The starting design is an antibody Fv directed at the response regulator with CheY-like receiver, AAA-type ATPase and DNA-binding domains from Desulfomonile tiedjei. The target sequence may cover just one domain.

Target: MSVILHVEDEHSVRLLYKEVFEELGYKVIQAVDAEEALKFLRGNRPDIIVLDLKMPGMGGKRFLDKFHKMNTKIPVVISTAYPYFQGDPTALKADAYVVKSGDMTELLDSIRNLLGKPD

Starting design: VH: EVQLVESGGGLVQPGGSLRLSCVASGLTVSDYSMSWVRQAPGKGLEWVSAIRGGDGRTYYSDSVKGRFTISRDSSMNTLYLQMDSLRVEDTAVYFCARLQPIIYLGLLINFRTADYWGQGTLVTVSS VL: QSVVTQPPSVSAAPGQKVTISCSGGSFKIGVYPISWYQQLPGTAPKLLIYDSDKRPSGIPDRFSGSKSGTSATLDITGLQTGDEADYYCGTFRLARNETVFGGGTKLTVL

The predicted pose of the binder on its target:
Amino acid sequence: MSVILHVEDEHSVRLLYKEVFEELGYKVIQAVDAEEALKFLRGNRPDIIVLDLKMPGMGGKRFLDKFHKMNTKIPVVISTAYPYFQGDPTALKADAYVVKSGDMTELLDSIRNLLGKPD
Amino acid sequence: EVQLVESGGGLVQPGGSLRLSCVASGLTVSDYSMSWVRQAPGKGLEWVSAIRGGDGRTYYSDSVKGRFTISRDSSMNTLYLQMDSLRVEDTAVYFCARLQPIIYLGLLINFRTADYWGQGTLVTVSS
Amino acid sequence: QSVVTQPPSVSAAPGQKVTISCSGGSFKIGVYPISWYQQLPGTAPKLLIYDSDKRPSGIPDRFSGSKSGTSATLDITGLQTGDEADYYCGTFRLARNETVFGGGTKLTVL
Repeated sequence: MSVILHVEDEHSVRLLYKEVFEELGYKVIQAVDAEEALKFLRGNRPDIIVLDLKMPGMGGKRFLDKFHKMNTKIPVVISTAYPYFQGDPTALKADAYVVKSGDMTELLDSIRNLLGKPD
Repeated sequence: EVQLVESGGGLVQPGGSLRLSCVASGLTVSDYSMSWVRQAPGKGLEWVSAIRGGDGRTYYSDSVKGRFTISRDSSMNTLYLQMDSLRVEDTAVYFCARLQPIIYLGLLINFRTADYWGQGTLVTVSS
Repeated sequence: QSVVTQPPSVSAAPGQKVTISCSGGSFKIGVYPISWYQQLPGTAPKLLIYDSDKRPSGIPDRFSGSKSGTSATLDITGLQTGDEADYYCGTFRLARNETVFGGGTKLTVL
């Protein structure tokens, strides 16, 4: 059972995404902000991180900077309301960049591919 | 006024094929997500297929995947359902529906709530 | 088999209130928008409630919807003989890109 660390500040969005991921057989650990996510990562190793860039406080960009310095090999998928900006160095530190959509196929395919799972 | 008129239903043998049409008026069919929903005699509603407005991405229930094909023709303002390898359990009234645009939690999940329905066309699959 | 369930039938007298449930079991229905449809005998379904608790134009306020984490309900007050119909809840499974209907509830007005 693959473990997702889901980093998302909006409570209702966390509930929806947890339901989707659990229906597909993932274990989901959620963090409301970057600080909580980094604290979890000091003692635990998820199989993949799904990260919203826009959060109060530290934010997703600062999370990625600190996570990158941890020198782990855990894949990161950015899931955000904002399209990719060419030249944004923080987004280049993630393994995939997915714009939030009511069709979650791109996100779920990115997770499956980065975990090396068959379709 | 939005109207959806289905046609093309009829009696067909198992293993046969049939194409349903849904002619739309009061809307441009390619601008909206559209769906087929069926109802077997005396039974409940069962979602069959949908096509997303704009890019035309298609979706199918597991019960019809590989046998049915949803499509549209913008010049005829018509939604189609091509039904191949028909089975007795496909016997139903087939409804065409327009899907309502709703934003939910910042996501556009508008293609699954049906706000306009046609009156249906009966497909009978019988040996 | 549907991931959401409804009682097969309910009945009440004219003027009374009835509640129709839509339950998800292990499917967390409360995280999704819920719709309700009325199907009068021999007719196509009609949208009664969308986004769990909103009414389209022309639907009287004696029809109302609500939801919790595990279920949704349709309340009908001031029952009329013309309310005798089948009622369906509907929702969406994002994991599978599927529309989901409940099995339907036959309302009899006695």

Numbering runs sequentially along each chain. All structures and outcomes are computed predictions, with no experimental confirmation.

Heavy-chain L105 and light-chain V31, Y32, L94 and A95 cover a helical stretch of the target from S12 to L24, where light-chain R93 forms a salt bridge with E23. Heavy-chain L107 and F111 lie against the target's K100–D103 loop, and heavy-chain R52, R57 and Y59 make polar contacts with its D103.

## Trial 1: light-chain R93Y+A95K

The predicted binding verdict for R93Y+A95K is much worse. In the template (the best design so far), R93 pairs with target E23, and A95 rests against E23 and L24. The variant has no reliable pose. Losing the salt bridge and crowding the alanine site are both plausible causes.

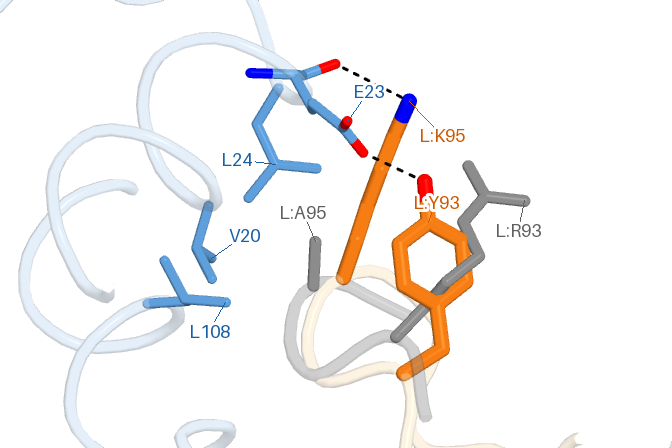
Light-chain R93Y+A95K near target V20, E23, L24 and L108, with old side chains gray, new ones orange and target residues blue. The close-ups each come from a single predicted structure, whose polar contacts are dashed; a bond that most other predictions lack is treated as absent in the text.

## Trial 2: light-chain R93D

With R93D, the binder is expected to bind far less strongly. It cannot be placed on the target with confidence. Aspartate removes the positive partner of target E23 and probably repels that glutamate instead.

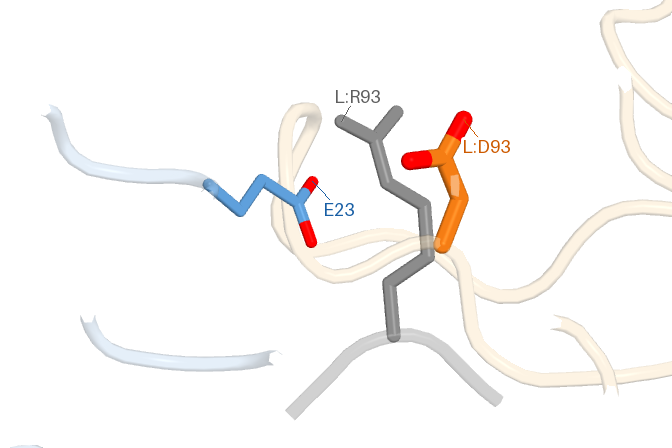
Light-chain R93D laid onto the template's pose, beside target E23.

## Trial 3: light-chain K28N

The modelled effect of K28N on binding is about neutral. Both residues touch target E19 and make a backbone hydrogen bond with it, which may explain why the side chain matters little. Light-chain A95 also reaches target V20, but the template stays unchanged.

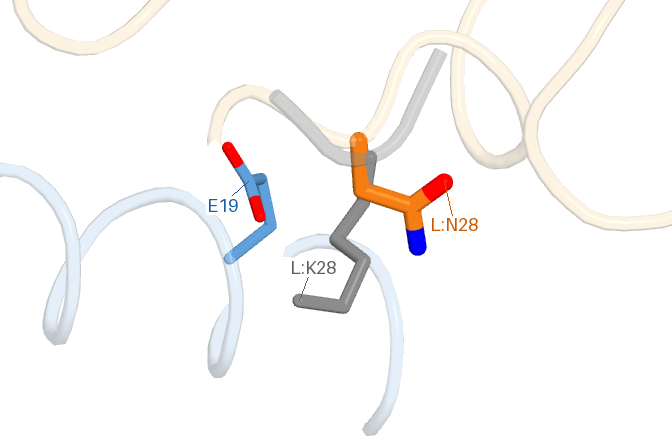
Light-chain K28N beside target E19.

## Trial 4: heavy-chain Y59N + light-chain Y32L

For Y59N+Y32L, predicted binding worsens sharply. In the template, Y59 hydrogen-bonds to target D103 and Y32 lies against target L16. No dependable pose emerges for the variant. The shorter side chains may fall short of these partners, though neither mutation is tested alone.

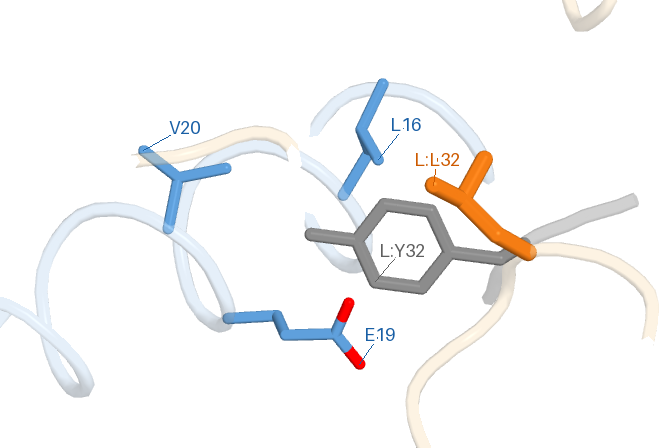
Light-chain Y32L near target L16, E19 and V20.

## Trial 5: heavy-chain Y59W + light-chain A95L

A binder carrying Y59W+A95L is predicted to bind much more weakly. Its placement is uncertain, so any explanation is tentative. Tryptophan lacks the hydroxyl that tyrosine offers target D103, and leucine adds bulk where alanine meets target E23 and L24.

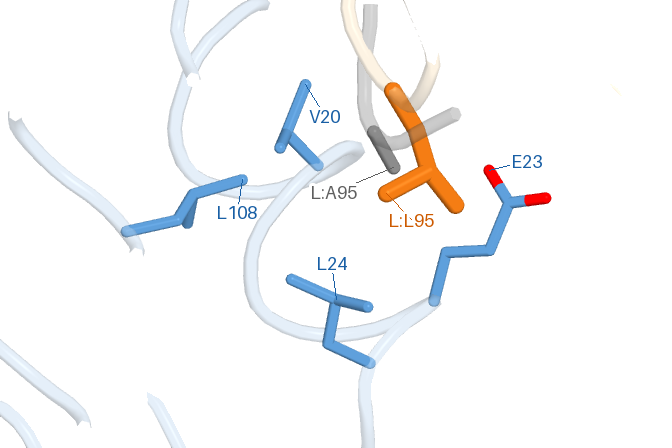
Light-chain A95L near target V20, E23, L24 and L108.

## Trial 6: heavy-chain R112Y + light-chain L94P

The computed effect of R112Y+L94P on binding is positive. Heavy-chain R112 has no stable contact, whereas the tyrosine grazes target D103. P94 keeps the leucine's hydrophobic contacts with target V20 and M104 but gives up L16.

The pose shifts: heavy-chain R57 leaves target D103 and T105 for a salt bridge with D109, and heavy-chain Y59 moves its hydrogen bond from D103 to T105. The gain may come from this rearrangement and cannot be assigned to one mutation. Both enter the template.

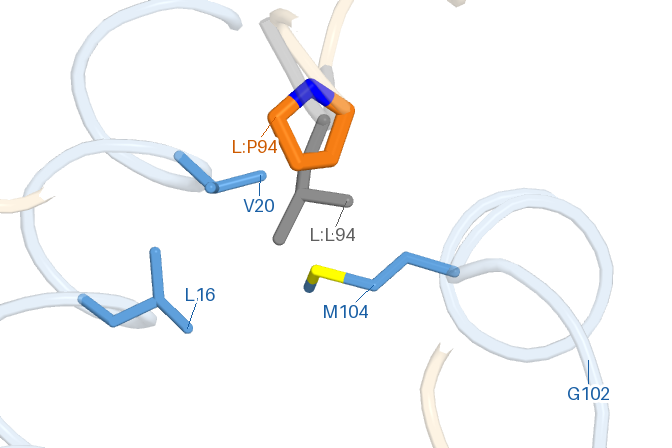
Light-chain L94P near target L16, V20, G102 and M104.

## Trial 7: light-chain A95W+N97S

The verdict on A95W+N97S is worse predicted binding. W95 adds target V20 and L108 to the alanine's contacts, while light-chain P94 loses V20. S97 hydrogen-bonds to target D103 where asparagine bonded to T105. The large ring may displace its neighbour, though the serine could also contribute.

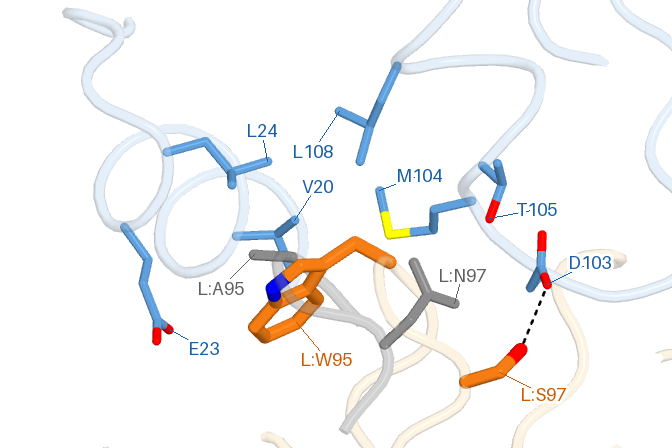
Light-chain A95W+N97S near target V20, E23, L24, D103, T105 and L108.

## Trial 8: light-chain F92H

With F92H, the binder is expected to bind more strongly. Neither residue holds a contact with the target, so the effect is presumably indirect. Heavy-chain N110 moves from target G102 to D103, and light-chain E98 approaches the like-charged target E23. These changes do not clearly explain the gain. H92 joins the template.

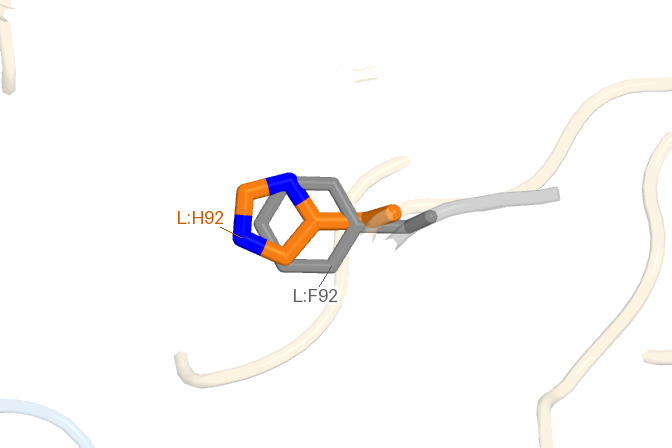
Light-chain F92H, with no target residue close enough to draw.

## Trial 9: light-chain P94V

The predicted effect of P94V on binding is negative. Valine keeps target M104 but loses V20, and the design ranks lower despite new heavy-chain contacts with target V13, Y17 and A81. Proline's constrained backbone may shape CDR-L3 to suit this pose, and the template retains it.

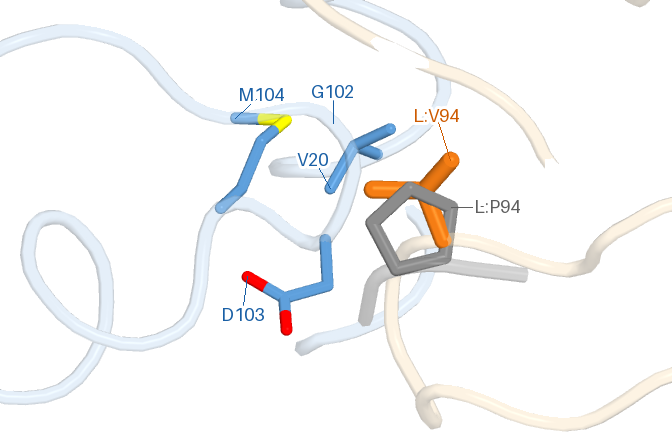
Light-chain P94V near target V20, G102, D103 and M104.

## Trial 10: heavy-chain R52L + light-chain R96H

For R52L+R96H, modelled binding is far worse. R52 only brushes target D103 and T105, and leucine makes no lasting contact. R96 forms a salt bridge with target E23, which histidine exchanges for a faint touch on L24. The lost bridge is a plausible cause, but both mutations remove positive charge near acidic target residues.

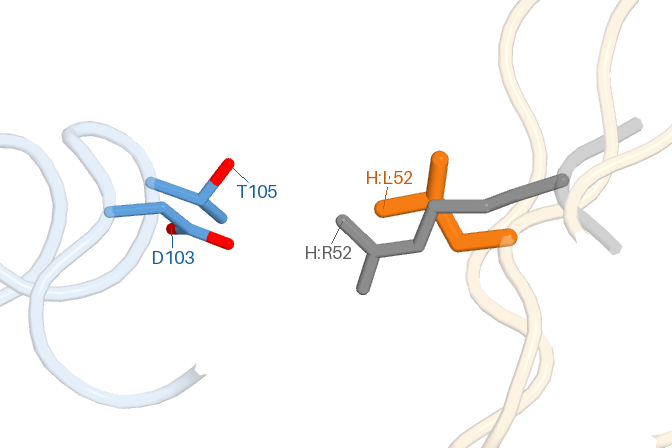
Heavy-chain R52L near target D103 and T105.

## Trial 11: heavy-chain I103P

A binder carrying I103P is predicted to bind more tightly. Position 103 has no persistent target contact before or after. Further along CDR-H3, L107 regains target V13 and I109 reaches target Y17 and K100, while N110 loses target D103. Proline may help by repositioning the loop's hydrophobic side chains. It is carried forward.

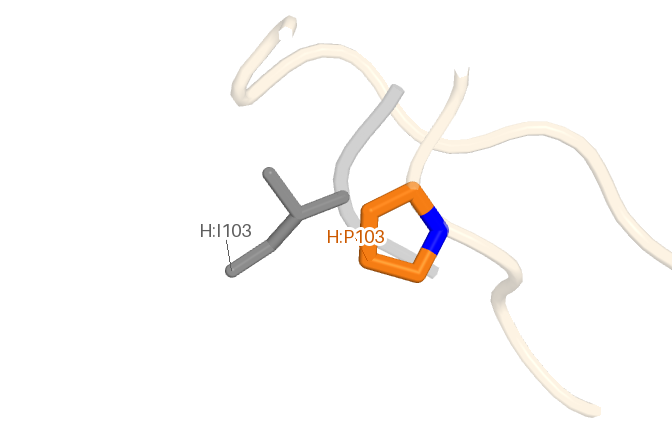
Heavy-chain I103P, with no target residue within drawing range.

## Trial 12: light-chain Y32R

The computed effect of Y32R on binding is strongly negative. Tyrosine sits against target L16, and the arginine variant yields no trustworthy pose. A flexible, charged side chain is probably a poor substitute for an aromatic ring over this leucine, even with target glutamates nearby.

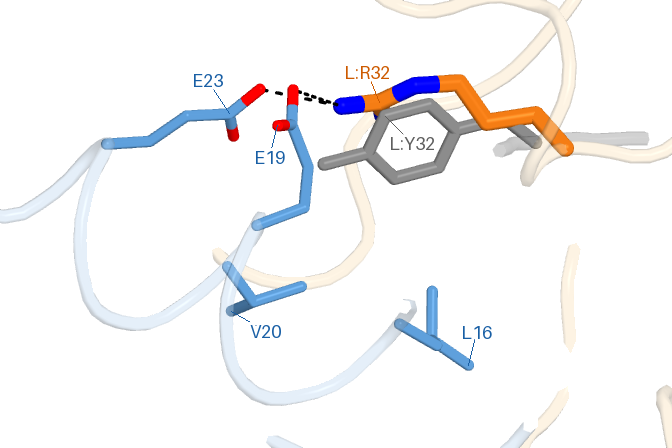
Light-chain Y32R near target L16, E19, V20 and E23.

## Trial 13: heavy-chain F111M+A114P

The verdict on F111M+A114P is improved predicted binding. Methionine keeps the phenylalanine's contact with target L16, position 114 still has no steady partner, and light-chain V31 gains target L15. A more adaptable side chain or a stiffer loop base could be responsible. Both mutations pass into the template.

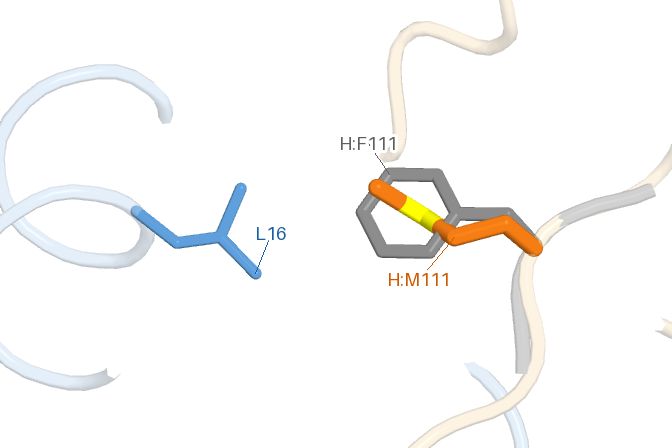
Heavy-chain F111M beside target L16.

## Trial 14: light-chain A95Y

With A95Y, the binder is expected to bind much less strongly. Tyrosine keeps target E23 and L24 and adds L108. Some contacts form elsewhere, but heavy-chain Y112 loses its hold on target D103, and light-chain K28 loses a salt bridge with target E19. Bulk here seems to disturb distant parts of the interface, consistent with the paired trials that place lysine, leucine or tryptophan at this position.

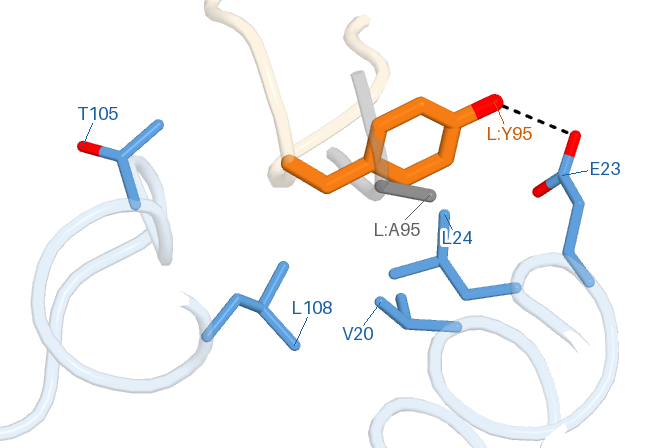
Light-chain A95Y near target V20, E23, L24, T105 and L108.

## Trial 15: heavy-chain I109V

The modelled effect of I109V on binding is roughly neutral. Isoleucine rests against target L16 and M104, whereas the shorter valine only skims K100, S101 and G102. Light-chain N97 loses its hydrogen bonds to the target, and heavy-chain M111 gains target G102. The contacts do not explain why these losses cost so little. The template keeps I109.

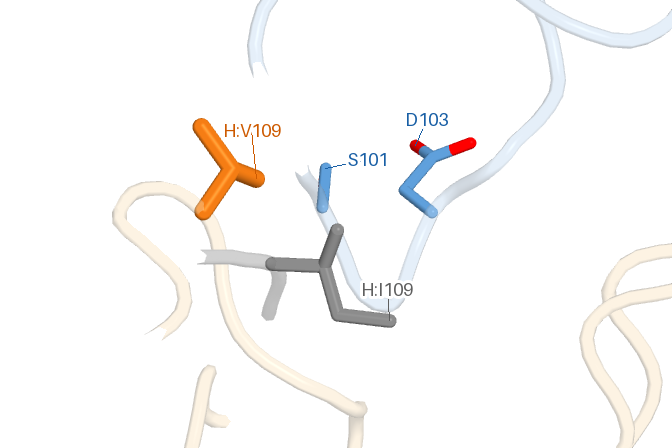
Heavy-chain I109V near target S101 and D103, with the old binder laid onto the new pose.

## Trial 16: heavy-chain R57K + light-chain N97E

For R57K+N97E, predicted binding worsens greatly. Lysine preserves the salt bridge with target D109. E97 still hydrogen-bonds to target T105, but puts a negative charge beside D103, the asparagine's other partner. Heavy-chain R52 also loses its bridge to target E106, and heavy-chain Y59 its bond to T105. Repulsion at D103 is a likely contributor, though the mutations are not separated.

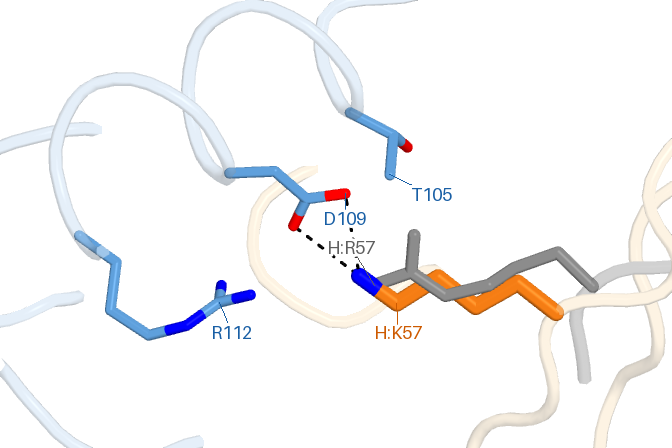
Heavy-chain R57K near target T105, D109 and R112.

## The best design and what the target wants

The best design is the template from trial 13, predicted to bind far better than the start. It carries heavy-chain I103P+F111M+R112Y+A114P and light-chain F92H+L94P.

Final design: VH: EVQLVESGGGLVQPGGSLRLSCVASGLTVSDYSMSWVRQAPGKGLEWVSAIRGGDGRTYYSDSVKGRFTISRDSSMNTLYLQMDSLRVEDTAVYFCARLQPIPYLGLLINMYTPDYWGQGTLVTVSS VL: QSVVTQPPSVSAAPGQKVTISCSGGSFKIGVYPISWYQQLPGTAPKLLIYDSDKRPSGIPDRFSGSKSGTSATLDITGLQTGDEADYYCGTHRPARNETVFGGGTKLTVL

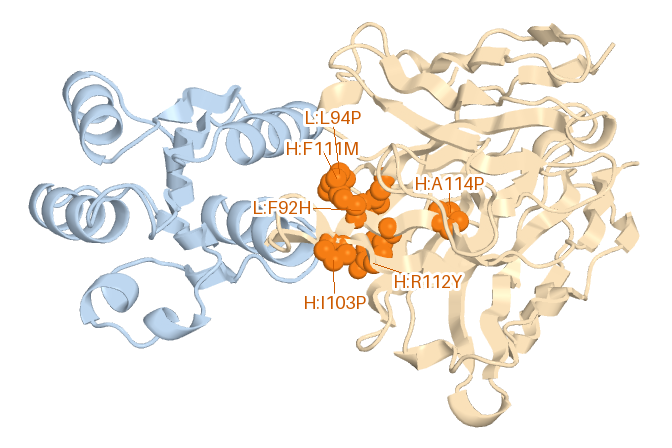
The whole final complex, with the target pale blue, the binder pale orange and side chains that differ from the start as orange spheres.

The predictions favor hydrophobic cover over target L16, V20 and M104, supplied by heavy-chain L105, I109 and M111 and light-chain V31, Y32 and P94. At target E23 and L24, they favor light-chain R93 and R96 for charge pairing, with a small alanine at 95.

Around the acidic target residues D103, E106 and D109 and the neighbouring T105, they favor positive charges and hydrogen-bond donors: heavy-chain R52, R57, Y59 and Y112, and light-chain N97. Away from direct contact, light-chain H92 and heavy-chain P103 each help, possibly through loop shape. Light-chain K28N and heavy-chain I109V are tolerated.

In the light chain, the predictions disfavor an acid at 93, arginine at 32, valine in place of P94, bulk at 95 and, less certainly, an acid at 97. A larger side chain that touches more of this target can still lower predicted binding.